User: Which surface of the Fe-S cluster assembly protein HesB does this 86-residue minibinder cover?

Target: MMQQLKSKIFLRDEAKAWLNRHNGGSEVIRVVPSYAPVGHQCYELYTAYDQTGENLGRVLFDSDGYWIYDGDDLNVIEQEQVAKFIINYVEVL

Starting binder: SARRIWRFFSQFFSGELEENPEFFEQAEARFRSHEKAEAKGKGDPAYFMLDLMLIGRQNGISSELLRRFRRRWRAEEAELARRARQ

Backbone model:
């Protein structure tokens, strides 16, 4: 509990997540850590199924671990899937 | 922009002003900080929205009301962007 309030970094490197889309399909997306002001975290989101990779927006976290989605391509259910993936991510050493 | 978010915030939360002056004071101080950053080319309005959500929680504003505020702002932002392309 208390460690979440001390700005745990969820991802240090890019990771791939499975996303169930509103159109009935699913896809792998890339979740890419990006620059954020002190006390915040930013994760850029990209499609992973082609070489150009479409930007799907970004998820921004505050120091308390609350988040918002900044973008136009994900609905609320999709946003929650991504945020849950990020929050629960376990690094493999 | 931070100024557009601040105007929308003031309208949306106008009923809270008498009961939550600290909420408005803290939000305005944060607006001024973000506006200054924008003047230097370093502004990012999404972080102002995130900061307003934080300040709201710290001042007892319900999560439901804060989510409604952001949802209504997102709709307004989309409408403004649509108009600007015409």
């Amino acid at each position: 509990m208390m460690q979440q309030l001390k700005s745990k970094i969820f991802l240090r490197d890019e990771a791939k997540a499975w996303l169930n889309r509103h159109n009935g399909g699913s896809e792998v997306i890339r979740v890419v850590p990006s620059y954020a002001p002190v006390g915040h975290q930013c994760y850029e989101l990209y499609t992973a199924y082609d070489q150009t990779g479409e930007n799907l927006g970004r998820v921004l976290f505050d120091s308390d671990g609350y988040w918002i989605y900044d973008g136009d391509d994900l609905n609320v259910i999709e946003q929650e899937q991504v945020a849950k993936f990020i929050i629960n991510y376990v690094e493999v050493l | 922009s931070a100024r557009r978010i601040w105007r929308f915030f003031s309208q949306f939360f106008s009923g809270e002003l008498e009961e939550n002056p600290e909420f408005f004071e803290q939000a305005e101080a944060r607006f001024r900080s973000h506006e200054k950053a924008e003047a230097k080319g370093k502004g990012d309005p999404a972080y102002f929205m995130l900061d307003l959500m934080l300040i709201g929680r710290q001042n007892g504003i319900s999560s439901e009301l804060l989510r409604r505020f952001r949802r209504r702002w997102r709709a307004e932002e989309a409408e403004l962007a649509r108009r600007a392309r015409q």

Model: It covers a face made of strands and loops, where target L60, F61, Y66 and I68 lie among the acidic D62, D70 and D72. The binder meets it mainly with its third and fourth helices. All structures and binding effects here are computed, not measured. Each round is compared with the parent, the best design so far.

User: Does L54→R in the binder reduce its affinity for the target?

Model: No, predicted affinity rises, and the edit is kept. Like the leucine, this helix 3 arginine only grazes target D62 and D64, but a positive charge probably suits those acids better. Binder L50 also gains contact with target W67.

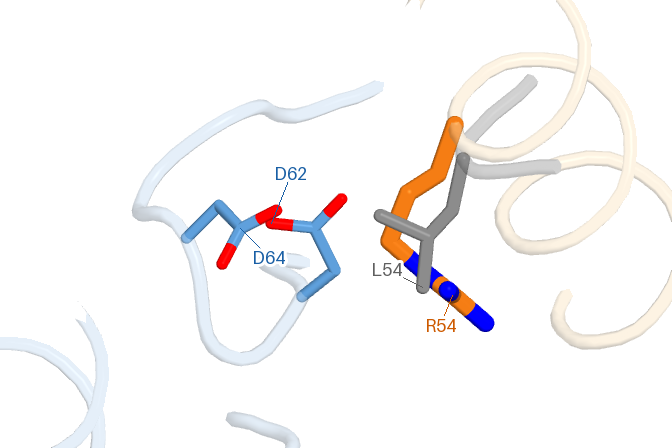
L54→R beside target D62 and D64, with the old side chain gray, the new one orange and target residues blue. Throughout, dashed lines are the polar contacts of just the one model drawn; the text counts only contacts that most of the models share.

User: Does F23→L make the binder stick better?

Model: No, predicted binding is far worse. Neither residue makes steady target contact from helix 2. Binder R54 replaces R57 in a salt bridge with target D62, and binder D51 loses a hydrogen bond to target H40. The phenylalanine may support the binder's own fold.

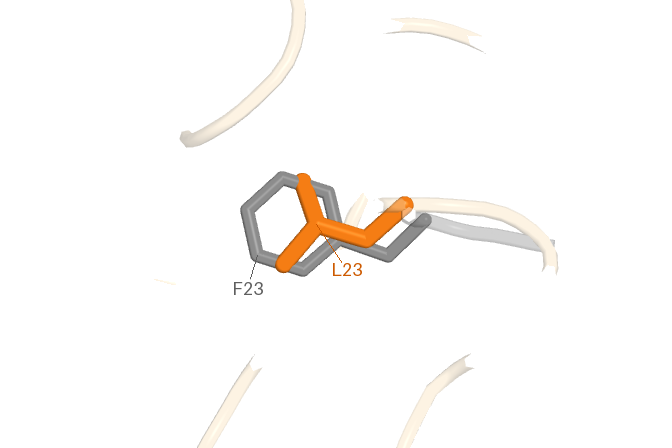
F23→L, with no target residue close enough to draw.

User: Does R57→V weaken or strengthen the association?

Model: It strengthens it in the prediction, and joins the parent. Valine on helix 3 still rests against target Y66, while the salt bridge to D62 passes to binder R54. Binder L50 gains target Y66 and binder M53 gains target I68, though the D51 hydrogen bond goes. A shorter side chain may let the helix settle more snugly.

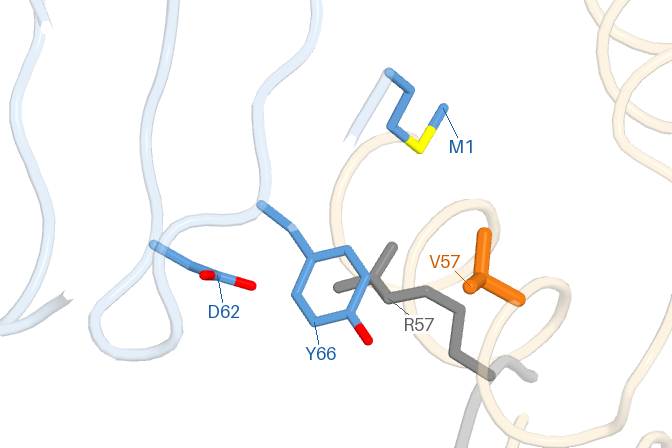
R57→V with target M1, D62 and Y66.

User: Does Y47→F lower affinity?

Model: Yes, predicted affinity falls. Phenylalanine keeps this helix 3 position's contacts with target P37, H40 and L60 and adds A36, but binder M53 loses target I68. The missing hydroxyl seems to matter, although the contacts do not show why.

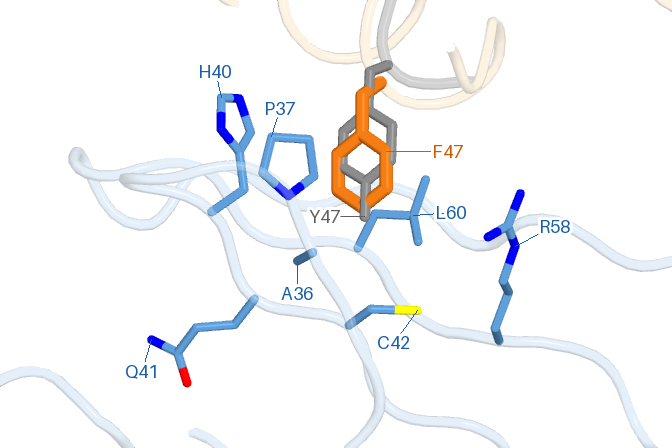
Y47→F amid target residues including A36, P37, H40 and L60.

User: Does R70→Y improve binding?

Model: No, predicted binding stays roughly where it is, so the parent stands. Both residues hydrogen-bond from helix 4 to the backbone of target Y69, which suggests the charge is dispensable.

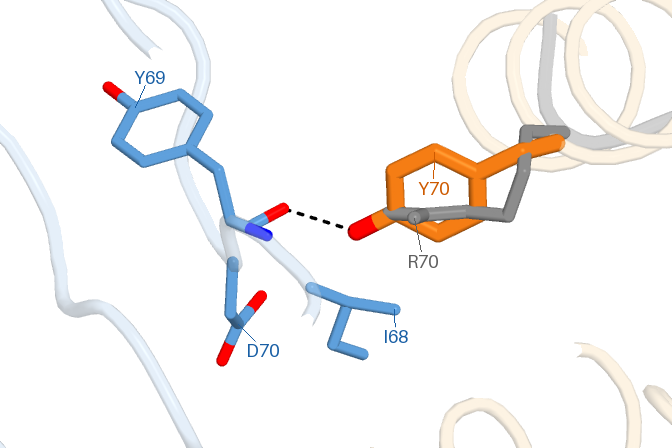
R70→Y with target I68, Y69 and D70.

User: Is the association weaker or stronger with Y47→Q?

Model: It is predicted to be much weaker, with no reliable bound arrangement. Glutamine is polar but lacks the ring that lies against target P37, H40 and L60, so that broad surface is probably needed.

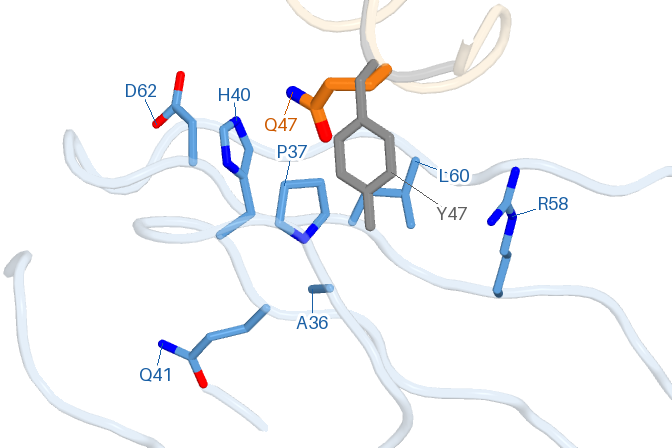
Y47→Q laid onto the parent's pose, near target P37, H40 and L60.

User: Does S63→P cost affinity?

Model: No, computed affinity is about the same, and the parent is unchanged. Neither residue steadily touches the target. Proline often disrupts helices, but may be tolerated this early in helix 4.

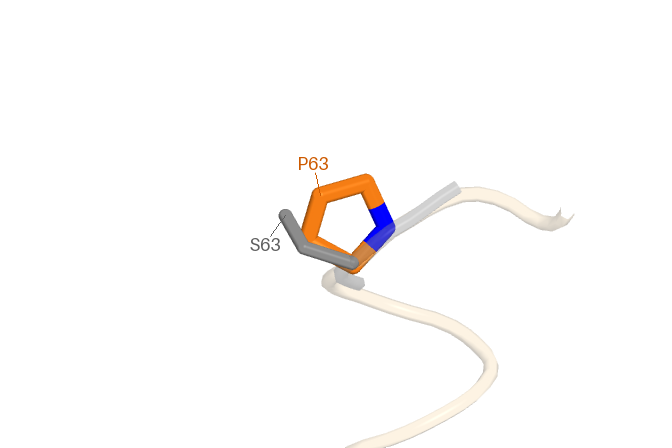
S63→P, with no target residue near enough to show.

User: Does R67→M help the binder stick?

Model: No, expected binding barely moves, so arginine stays. Methionine reaches from helix 4 to target V76, where arginine has no steady contact, but this extra hydrophobic touch apparently adds little.

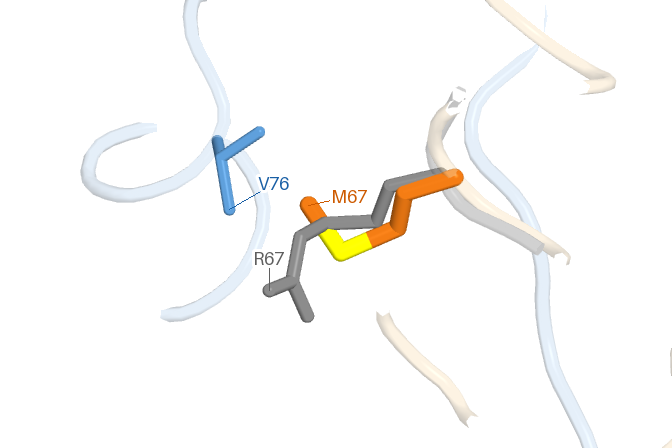
R67→M beside target V76.

User: Does L50→I weaken or strengthen the association?

Model: It weakens it sharply in the prediction, leaving no trustworthy pose. Leucine on helix 3 nestles among target L60, F61, D62, Y66, W67 and I68. Isoleucine is the same size but branches nearer the backbone, which probably spoils the fit.

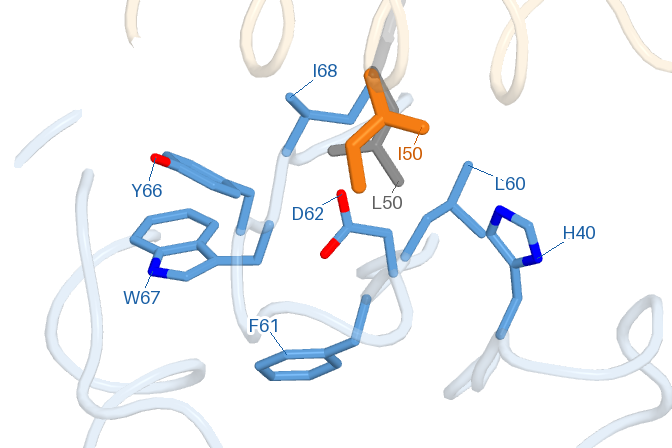
L50→I amid target residues including L60, F61, Y66 and I68.

User: Does V57→T reduce affinity?

Model: No, predicted affinity is essentially level, and valine remains. The similarly shaped threonine also leans on target Y66, while binder R54 adds contact with target D64. Compact shape may count for more here than polarity.

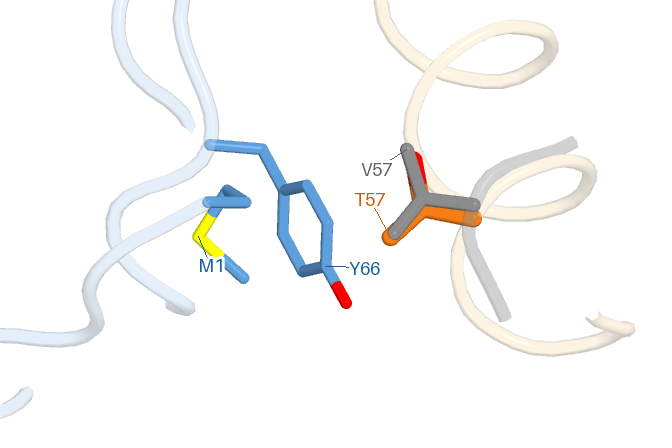
V57→T with target M1 and Y66.

User: Does R70→Q give better binding?

Model: No, modelled binding is much the same, and the edit is dropped. Glutamine preserves the hydrogen bond to the target Y69 backbone, as tyrosine does. Binder R67 also picks up target V76.

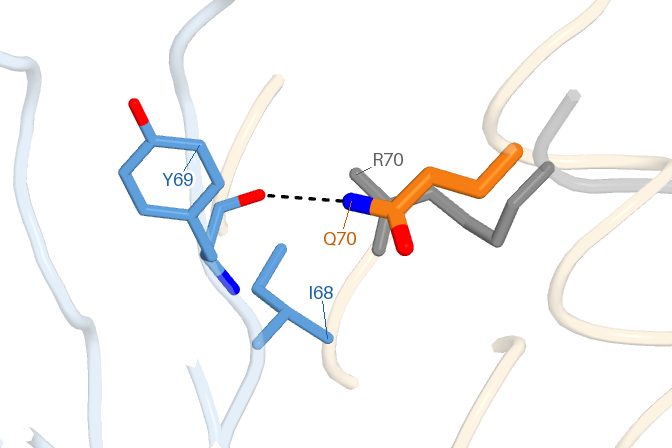
R70→Q with target I68 and Y69.

User: Does E79→R loosen or tighten the association?

Model: Neither, by prediction, so the parent stands. This helix 4 position has no steady target contact with either charge, and is probably too remote to benefit from the target's acids.

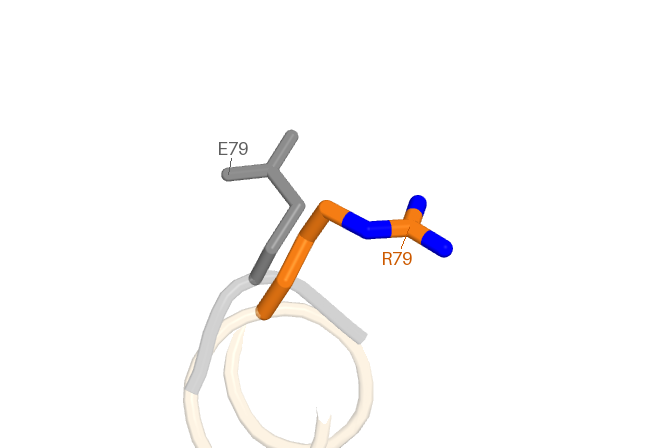
E79→R, with no target residue within drawing range.

User: Does Q11→R + M53→T reduce affinity?

Model: No, predicted affinity rises, and both edits enter the parent. Position 11 on helix 1 makes no steady target contact before or after, while threonine on helix 3 touches target I68 as methionine does. Binder R67 gains target V76, binder M49 loses I68, and binder R70 loses its bond to Y69. These shifts do not clearly explain the gain, and neither edit can be credited alone.

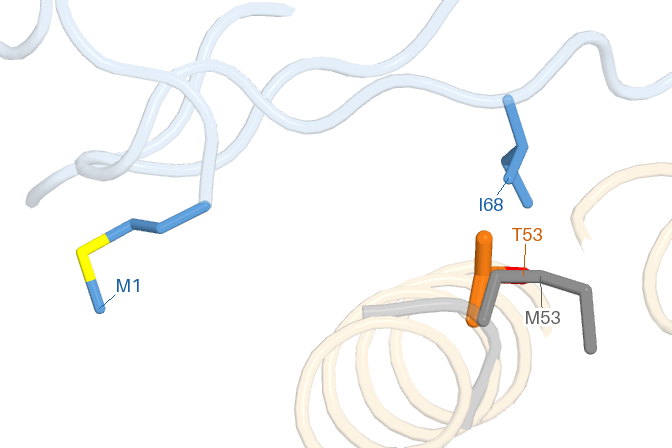
M53→T with target M1 and I68.

User: Does R54→Y + R74→M make the binder stick better?

Model: No, predicted binding is far worse, and no dependable pose emerges. In the parent, R54 pairs with target D62 and lies against Y66. Binder R74, on helix 4, pairs with target D70 and D72 and hydrogen-bonds to the G71 backbone. Losing both charges plausibly hurts, but their shares cannot be separated.

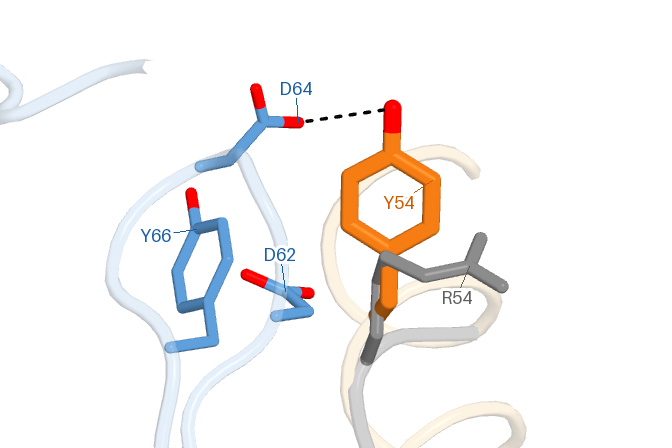
R54→Y with target D62, D64 and Y66.

User: Does Y47→Q + R70→E weaken or strengthen the association?

Model: It greatly weakens the predicted association, with no convincing placement. The parent's Y47 covers target P37, H40 and L60, and its R70 touches I68. Glutamate might be repelled by nearby acids, but Y47→Q alone is already very damaging, so its effect is unknown.

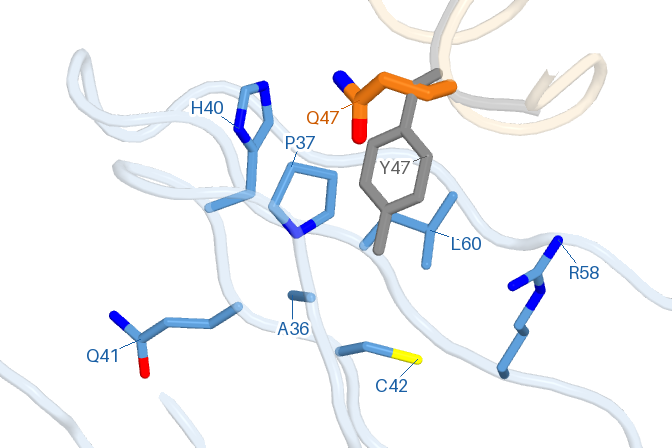
Y47→Q superimposed on the parent's pose, near target P37, H40 and L60.

User: Does R54→Q lower affinity?

Model: Yes, predicted affinity drops steeply. Glutamine keeps the contact with target Y66 but cannot form the salt bridge to D62. Together with arginine's advantage over leucine, this points to positive charge as the useful feature.

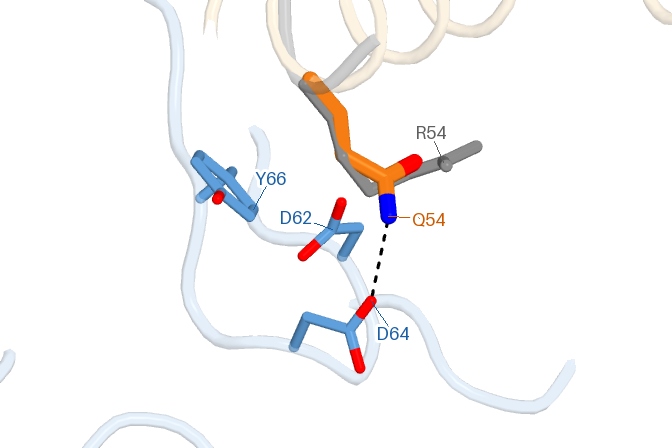
R54→Q with target D62, D64 and Y66.

User: Does L50→M improve binding?

Model: No, computed binding is much worse, and the binder cannot be placed with confidence. Methionine is hydrophobic but longer and unbranched. As with isoleucine, the site around target L60, F61 and I68 seems to prefer leucine's shape.

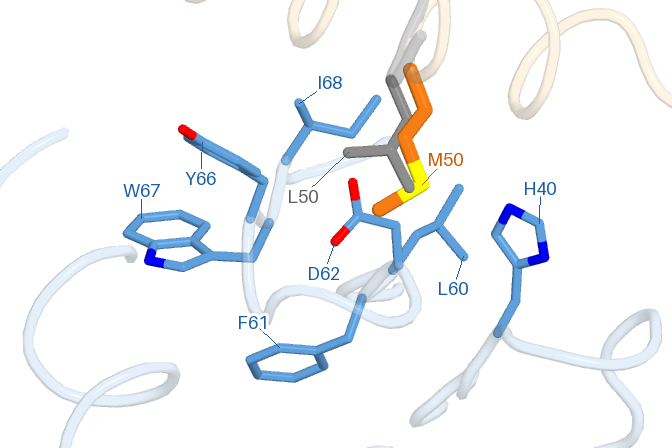
L50→M amid target residues including L60, F61, Y66 and I68.

User: Is the association weaker or stronger with Y47→L + L50→F?

Model: Far weaker, as predicted, with no credible pose. The pair removes the ring against target P37 and H40 and puts a bulkier one into leucine's site by L60 and I68. Either edit could be responsible.

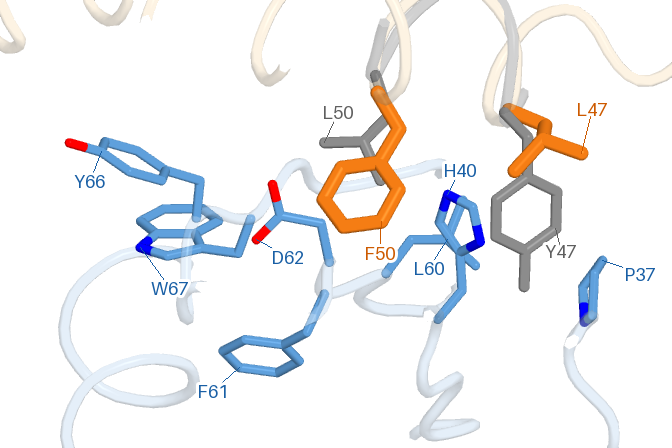
Y47→L + L50→F amid target residues including P37, H40, L60 and Y66.

User: Which design is best overall, and what does this target want from a binder?

Model: The best carries L54→R + R57→V + Q11→R + M53→T. It is predicted to bind far better than the start, with a confidently modelled interface.

Final binder: SARRIWRFFSRFFSGELEENPEFFEQAEARFRSHEKAEAKGKGDPAYFMLDLTRIGVQNGISSELLRRFRRRWRAEEAELARRARQ

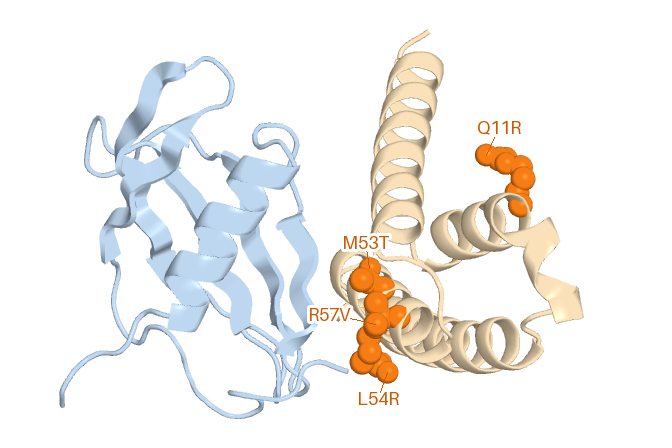
The final complex, with the target pale blue, the binder pale orange and side chains that differ from the start as orange spheres.

The predictions favor an interface centered on binder helix 3: tyrosine at 47 against target P37, H40 and L60, leucine at 50 among L60, F61, Y66, W67 and I68, and arginine at 54 paired with D62. At 57, compact valine or threonine suits target Y66. Binder D44 and R74 add salt bridges, to target R58 and to D70 and D72 respectively, though neither is tested alone. R11 and T53 are supported only as a pair.

Binder positions 63, 67, 70 and 79 tolerate the single edits tried, without gain. The predictions argue against replacing Y47, reshaping L50 even conservatively, neutralizing R54, or shrinking F23 to leucine, despite its lack of steady target contact.